# A minibinder for a Legionella short chain dehydrogenase

The surface covered by the binder comprised an extended strand near the end of the target chain and the helices on either side of it. The target was a short chain dehydrogenase from Legionella, possibly a single domain of the enzyme, and the binder was an 85-residue miniprotein.

Target sequence: MKSIAWITGAALGIGKEVALEMHRRGYQLILSDYNETALREVADATQADMIPFDVLDKHANKAAGEKILAKYGYVILCFLMQENMNRLT

Starting binder: NIKPGEEVVTINVPIVYKLADGTVRSRRLRLIIPLTASPEEVKRQKQKLLRSIKEIFDEIDKEDLEPLTAEEMGSEDEPEIDVNN

The predicted pose of the binder on its target:
């Protein structure tokens, strides 16, 4: 059984580094991010599949997860990174 | 030390996987960086987060994992782990 992992936020610095590391560890990757152009660069470097969407939209995240399972059959590991700007209260 | 009212970037990293015994783990790392942080401090904090993530991958590499269900992929049942310290 292949080690298939889903990584969101994968076009960003930390998410990109995680994708590169997971690829080095032998994972087959599915990458998601809003920035499709930057995401393609990472997907090319890791030979990953792309499912671009707005990772900050929780409804879109849920829908994407269901599509991933329908298309690929399974996922072993999820790295669901989010980066938000906010004010501490 | 980050003060109330300060603008920050919050990086949330939930790593979700299922162990062979059916236990779903949601290792939820959190890094909070103030907008006033120097580029050097931002780099240092992000490297610390990456190190923590790699340590979790090293743990995962020692396990046999089970496939996740759609509901399990979104699990948030475990507390956040602050990486700032």
């Amino acid at each position: 059984m292949k080690s298939i992992a889903w990584i969101t936020g994968a076009a960003l610095g930390i998410g990109k580094e995680v994708a590169l590391e997971m690829h080095r560890r032998g994972y087959q990757l599915i990458l998601s991010d809003y920035n499709e152009t930057a995401l393609r660069e990472v997907a090319d470097a890791t030979q990953a599949d792309m499912i671009p969407f707005d990772v900050l939209d929780k409804h879109a995240n849920k829908a994407a997860g269901e599509k991933i399972l329908a298309k690929y059959g399974y996922v072993i590991l999820c790295f669901l990174m989010q980066e938000n700007m906010n004010r501490l209260t | 030390n980050i003060k109330p009212g300060e603008e920050v970037v919050t990086i949330n990293v939930p790593i979700v996987y299922k162990l062979a015994d059916g236990t779903v783990r949601s290792r939820r790392l959190r890094l909070i960086i103030p907008l006033t942080a120097s580029p050097e401090e931002v780099k240092r904090q992000k490297q610390k987060l990456l190190r923590s993530i790699k340590e979790i991958f090293d743990e995962i590499d020692k396990e046999d994992l089970e496939p996740l269900t759609a509901e399990e992929m979104g699990s948030e049942d475990e507390p956040e782990i602050d990486v700032n310290n």

All structures described here, and every gain, loss or lack of effect, were computed rather than measured.

The binder's first strand paired with target residues C78 to L88 through backbone hydrogen bonds. Its first helix lay against the target helix carrying I14 to R25, and a loop led to a second helix near target W6 and L69. Each mutant was compared with the reference, the best design up to that point. Changes always refer to binder residues.

## The long strand and its neighbours

In Y17R+L49F+L65I+L68N, strand residue Y17 had contacted target L77, and helix residue L49 had touched target I14. In the loop, L65 had rested on target I76, while L68 had covered I76 and L77 and hydrogen-bonded to the V75 backbone. Predicted binding was greatly reduced. F49 and I65 kept their partners, but R17 and N68 only grazed the target, and the V75 bond was gone. Polar side chains probably suited this hydrophobic patch poorly, although no change was tested alone.

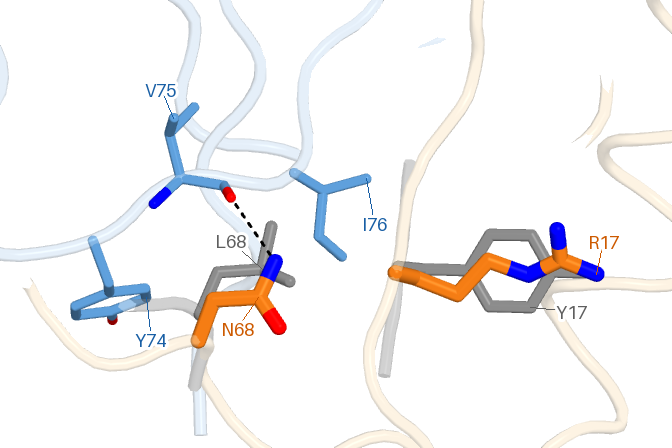
L68N and Y17R near target Y74, V75 and I76, with the old binder laid onto the new pose; old side chains are gray, new ones orange and target residues blue. In every panel, a dashed line is a polar contact in that particular model; a bond that most other predictions lack is treated as absent in the text.

The mutant P14W+I15K+V16W+P67Y altered three consecutive strand residues, which had met target L80, F79 and C78 respectively, and a loop proline beside target M1 and Y74. It ranked far lower. The backbone bonds survived, and W14 reached target Q82, W16 reached L80, and Y67 traded M1 for I76. These added contacts may have been outweighed by crowding, or by placing a charged lysine against F79.

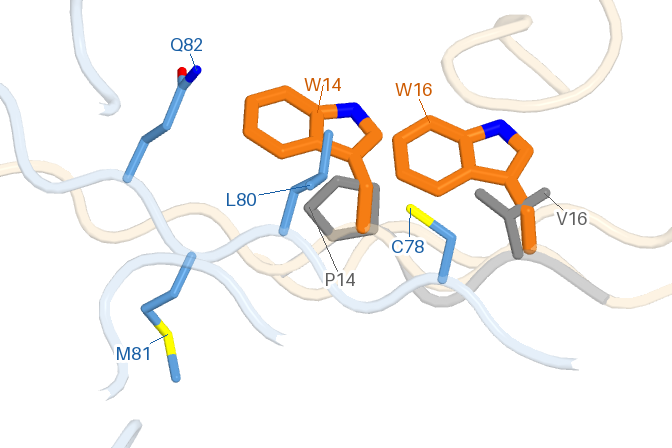
P14W and V16W with target C78, L80, M81 and Q82.

N12E+D61E changed a strand residue paired with the backbone of target Q82 and a helix residue salt-bridged to target R25. The combination was predicted to destabilize the complex. Both interactions persisted, and E61 added a hydrogen bond to target Y27, so the contacts did not explain the loss.

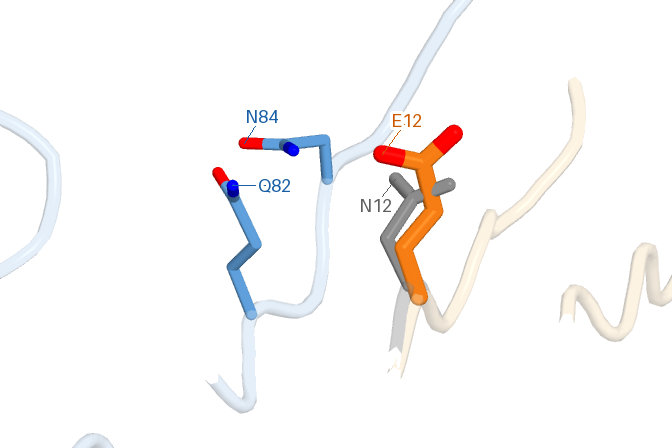
N12E beside target Q82 and N84.

L65M+M73F replaced the loop leucine on target I76 and a second-helix methionine nestled among target W6, L69, V75 and C78. Predicted binding was reduced. M65 still touched I76, and F73 retained the methionine's partners while adding G65. A rigid ring may have fitted less comfortably than a flexible chain, but the loop change could also have been responsible.

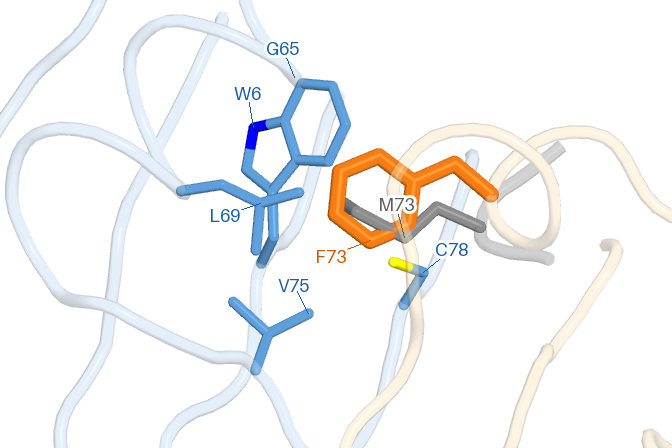
M73F among target W6, G65, L69, V75 and C78.

E7P+N12R removed a strand glutamate that had formed a salt bridge with target R87 and again changed the residue opposite Q82. Predicted binding was improved, and this mutant became the reference. P7 scarcely met target N86 and R87, R12 kept the backbone bond, and binder I32 gained contact with target L88. The salt bridge was evidently dispensable. Proline may have steadied the start of the strand, though its effect could not be separated from the arginine's.

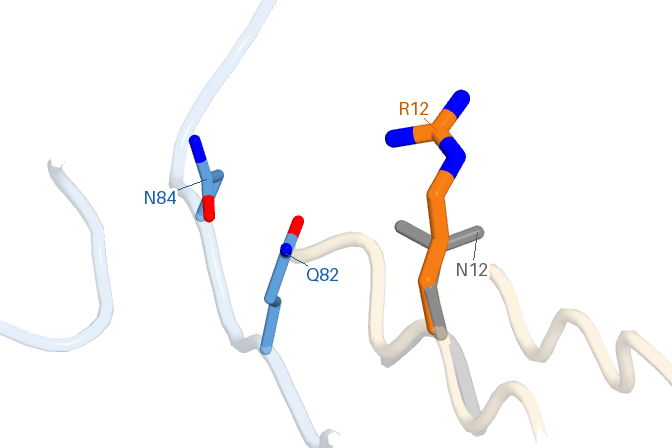
N12R beside target Q82 and N84.

In G5A+E6L+I53Q+D61L, G5 had hydrogen-bonded to target R87 and L88, and E6 to the L88 backbone. On the first helix, I53 had lain against target V18 and F79, and D61 had paired with R25. The complex was predicted to be strongly destabilized. L6 kept its bond, but A5 lost those of the glycine, Q53 made only glancing contact, and L61 exchanged the salt bridge for contact with target Y27. Any of these losses could have contributed.

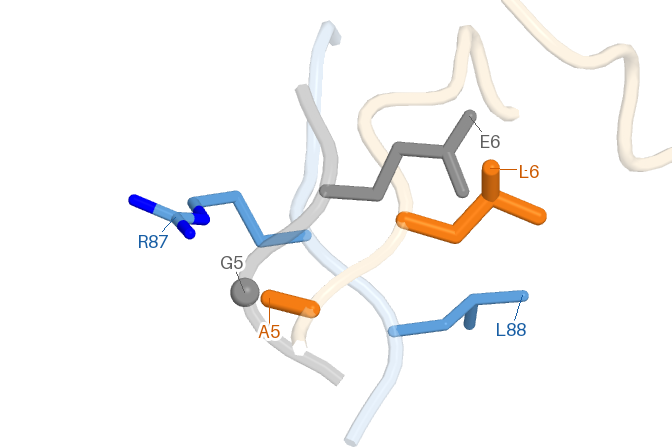
G5A and E6L next to target R87 and L88.

## The second helix and the strand's side chains

G74F placed a ring on the second helix, where glycine had made no steady contact with the target. This mutant ranked higher and became the reference. F74 lay against target W6, N61, K62 and L80. Because the change was made alone, the gain belonged to it, probably because the ring covered unused nonpolar surface. Replacing glycine may also have steadied the helix.

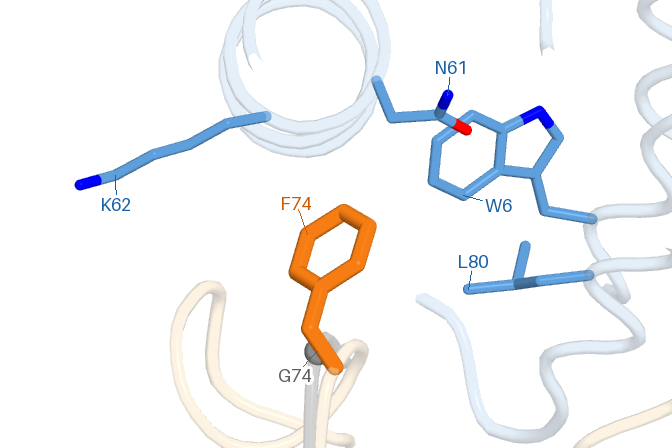
G74F with target W6, N61, K62 and L80.

V8I enlarged a strand residue that had touched target N86 and bonded to its backbone. Predicted binding was unchanged, so valine stayed. I8 additionally reached target R87 and L88, but binder T10 lost its hydrogen bond to N86 and binder I32 left L88. The gains and losses may have cancelled.

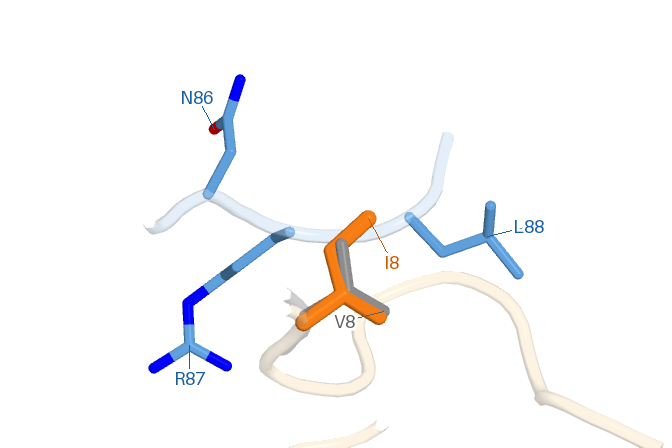
V8I alongside target N86, R87 and L88.

V13I similarly lengthened a strand valine, this one in contact with target F79. The mutant ranked about level with the reference and was not retained. I13 touched target M81 as well, suggesting room for an extra methyl group but little reward for it.

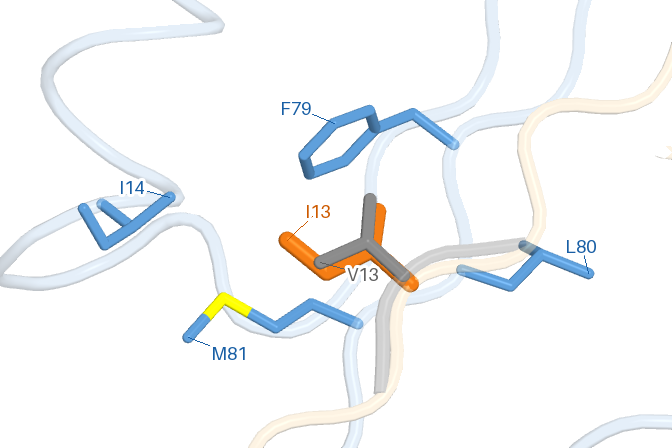
V13I with target I14, F79, L80 and M81.

V8A+P14S+S52V+A70E combined changes opposite target N86 and L80 with two in the helices, where S52 had lacked steady target contact and A70 had brushed target E66 and L69. It was predicted to stabilize the complex and became the reference. A8 kept its backbone bond and touched target L88. S14 kept its bond to L80, while binder V13 and I15 gained target M81 and L77, respectively. V52 remained out of contact, and E70 leaned on L69 and E66 despite sharing the latter's charge. Removing proline may have made the strand more regular, but no single change could be credited.

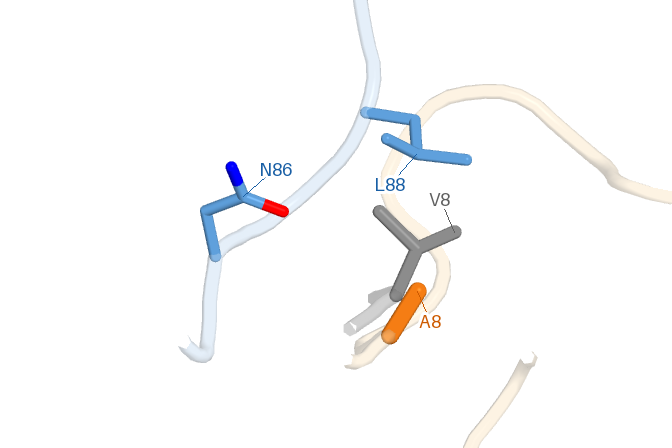
V8A beside target N86 and L88.

## The helices, connecting loop and flanking strand

G5W+L49Y+L68W+M73F put aromatic residues at four sites: the glycine bonded to target R87 and L88, the leucine on I14, the leucine over I76 and L77, and the methionine near W6. Predicted binding fell sharply. W5 lost steady contact, W68 held only target V75, and F73 lost L69, although Y49 still touched I14. Binder E70 also disengaged. The large rings probably disturbed the fit at both ends of the paired strand.

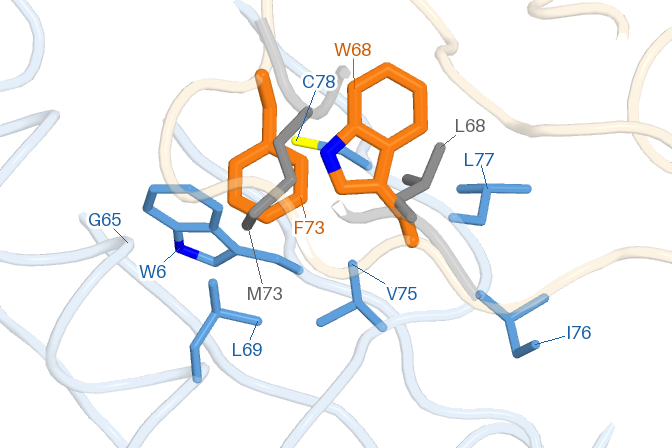
M73F and L68W with target W6, G65, L69, V75, I76, L77 and C78.

E70R reversed the charge of the residue lying against target E66 and L69. Predicted binding was essentially unchanged, and glutamate was kept. R70 preserved both contacts and formed a salt bridge with E66. Charge seemed to matter little here, perhaps because water screened the pair.

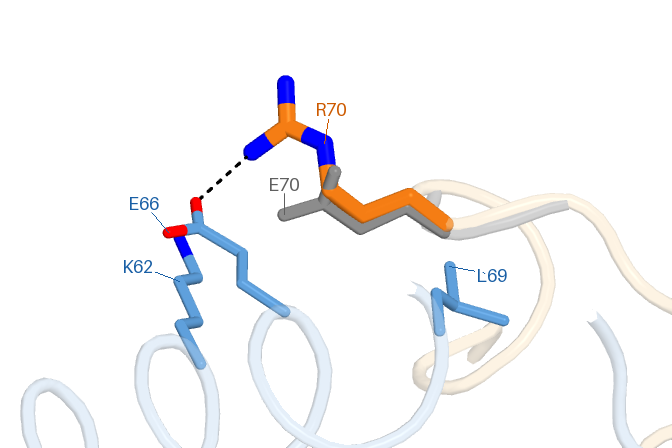
E70R near target K62, E66 and L69.

F57L shrank a first-helix residue that had spanned target V18, M22, R25, L77 and F79. The mutant ranked about the same, leaving the reference in place. L57 retained only R25, and binder I15 and I60 lost target L77 while Y17 gained it. The contacts did not explain why so much lost packing was tolerated.

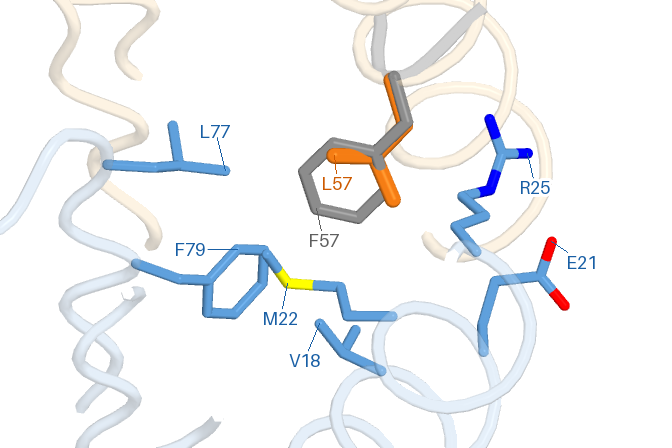
F57L with target V18, E21, M22, R25, L77 and F79.

V13I+Y17L revisited the valine, now touching target F79 and M81, together with a tyrosine that by then only skimmed target I76 and L77. It was predicted neither to stabilize nor to destabilize the complex and was set aside. I13 kept the same partners, and L17 grazed I76. The tyrosine ring apparently contributed little in this setting.

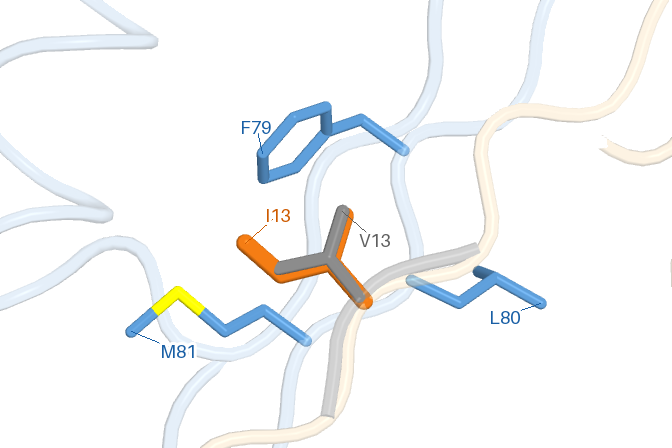
V13I against target F79, L80 and M81.

K3E+L50F changed a loop lysine at the fringe of target L88 and a helix leucine on target I14 and E17. Predicted binding was unchanged, and neither change was carried forward. E3 remained peripheral, while F50 exchanged I14 for V18, plausibly replacing one hydrophobic contact with a comparable one.

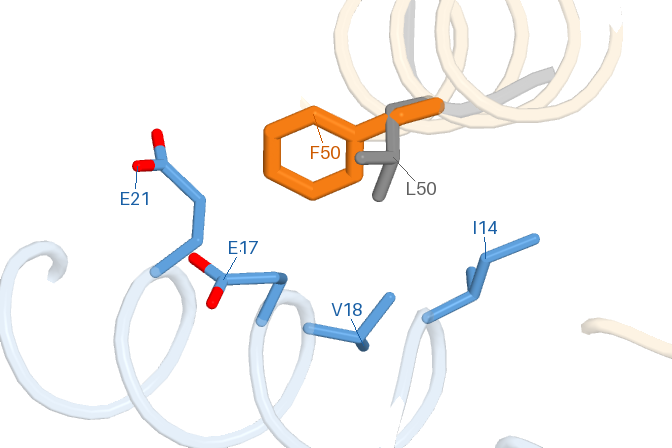
L50F facing target I14, E17, V18 and E21.

I60L altered the branching of a first-helix residue resting on target L77. The ranking hardly moved, so isoleucine stayed. L60 only skimmed target Y27 and L77, and binder I15 and F57 also lost L77. Binder Y17 moved into contact with it, which may have compensated.

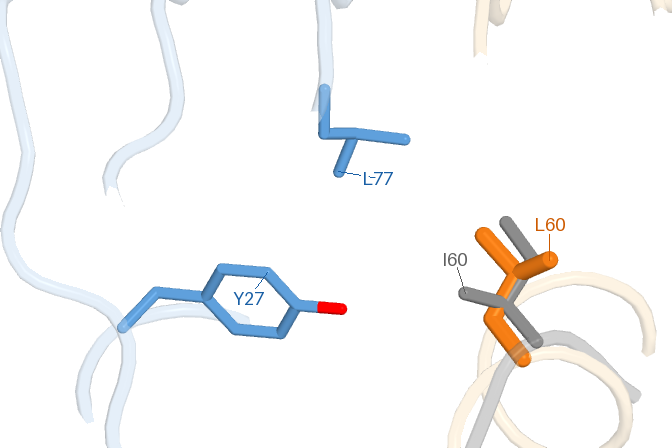
I60L near target Y27 and L77.

In R12N+E66I+E70Y+M73Q, R12 had paired with target Q82 and binder E66 had grazed target I76. E70 had touched target E66 and L69, and M73 had occupied its site beside W6. This mutant ranked lower and was dropped. N12 and I66 behaved much like their predecessors. Y70 hydrogen-bonded to the backbone of target K62 and added packing, but Q73 lost W6 and L69. A polar amide in that hydrophobic site was a plausible cause, as was the loss of R12.

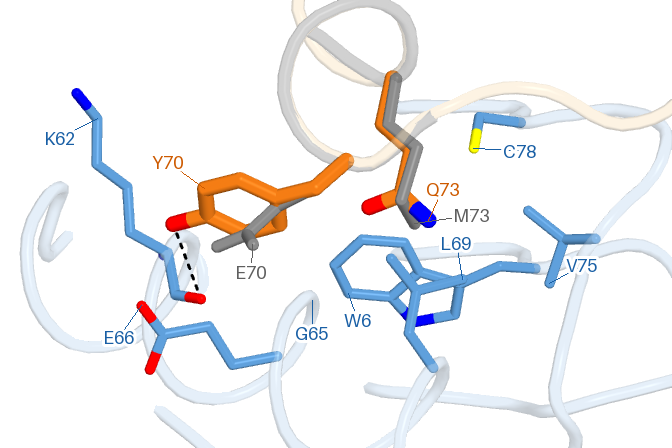
M73Q and E70Y with target W6, K62, G65, E66, L69, V75 and C78.

A8G+M73L removed the methyl group touching target L88 and replaced the methionine among W6, L69, V75 and C78. Predicted binding was unchanged, and the reference stood. G8 kept its backbone bond to target N86, and binder P34 gained L88. L73 touched only target G65 and L69, suggesting that an aliphatic residue could serve without reproducing all of the methionine's contacts.

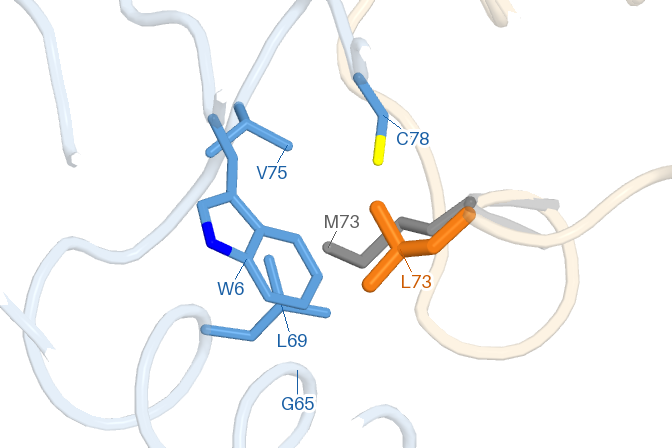
L73, from M73L, with target W6, G65, L69, V75 and C78.

## The assembled interface

The best design carried E7P+V8A+N12R+P14S+S52V+A70E+G74F. It ranked far higher than the starting binder, and its interface was predicted with confidence.

Final binder: NIKPGEPAVTIRVSIVYKLADGTVRSRRLRLIIPLTASPEEVKRQKQKLLRVIKEIFDEIDKEDLEPLTEEEMFSEDEPEIDVNN

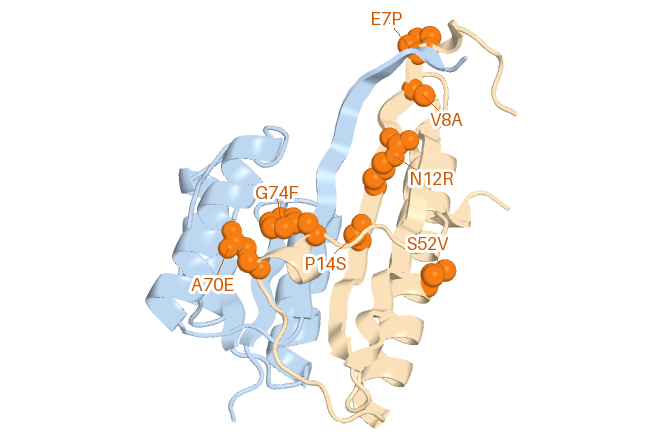
The whole final complex, with the target pale blue, the binder pale orange and side chains that differ from the start shown as orange spheres.

## What the target wants

The predictions favored an unbroken strand pairing with target C78 to L88, made by binder positions 5, 6, 8, 10, 12, 14 and 16. The best design had glycine at 5, proline at 7, arginine at 12 and serine at 14, with aliphatic residues at 11, 13 and 15 against target L77, F79 and M81. Position 8 tolerated several sizes.

The clearest individual gain in predicted binding came from phenylalanine at binder position 74, against target W6, N61, K62 and L80. Beside it, the predictions favored methionine or leucine at 73. Higher-ranking designs also kept L68 over target I76 and L77, I53 against V18 and F79, and D58 and D61 paired with R25. Positions 50, 57 and 60 accepted other hydrophobic residues, and 70 accepted either charge.

The features to avoid, all seen only in combination with other changes, were replacement of G5, tryptophans at 14 and 16, polar residues at 15, 53, 68 or 73, and aromatic rings at 68 or 73. An extra contact or salt bridge did not by itself ensure better predicted binding.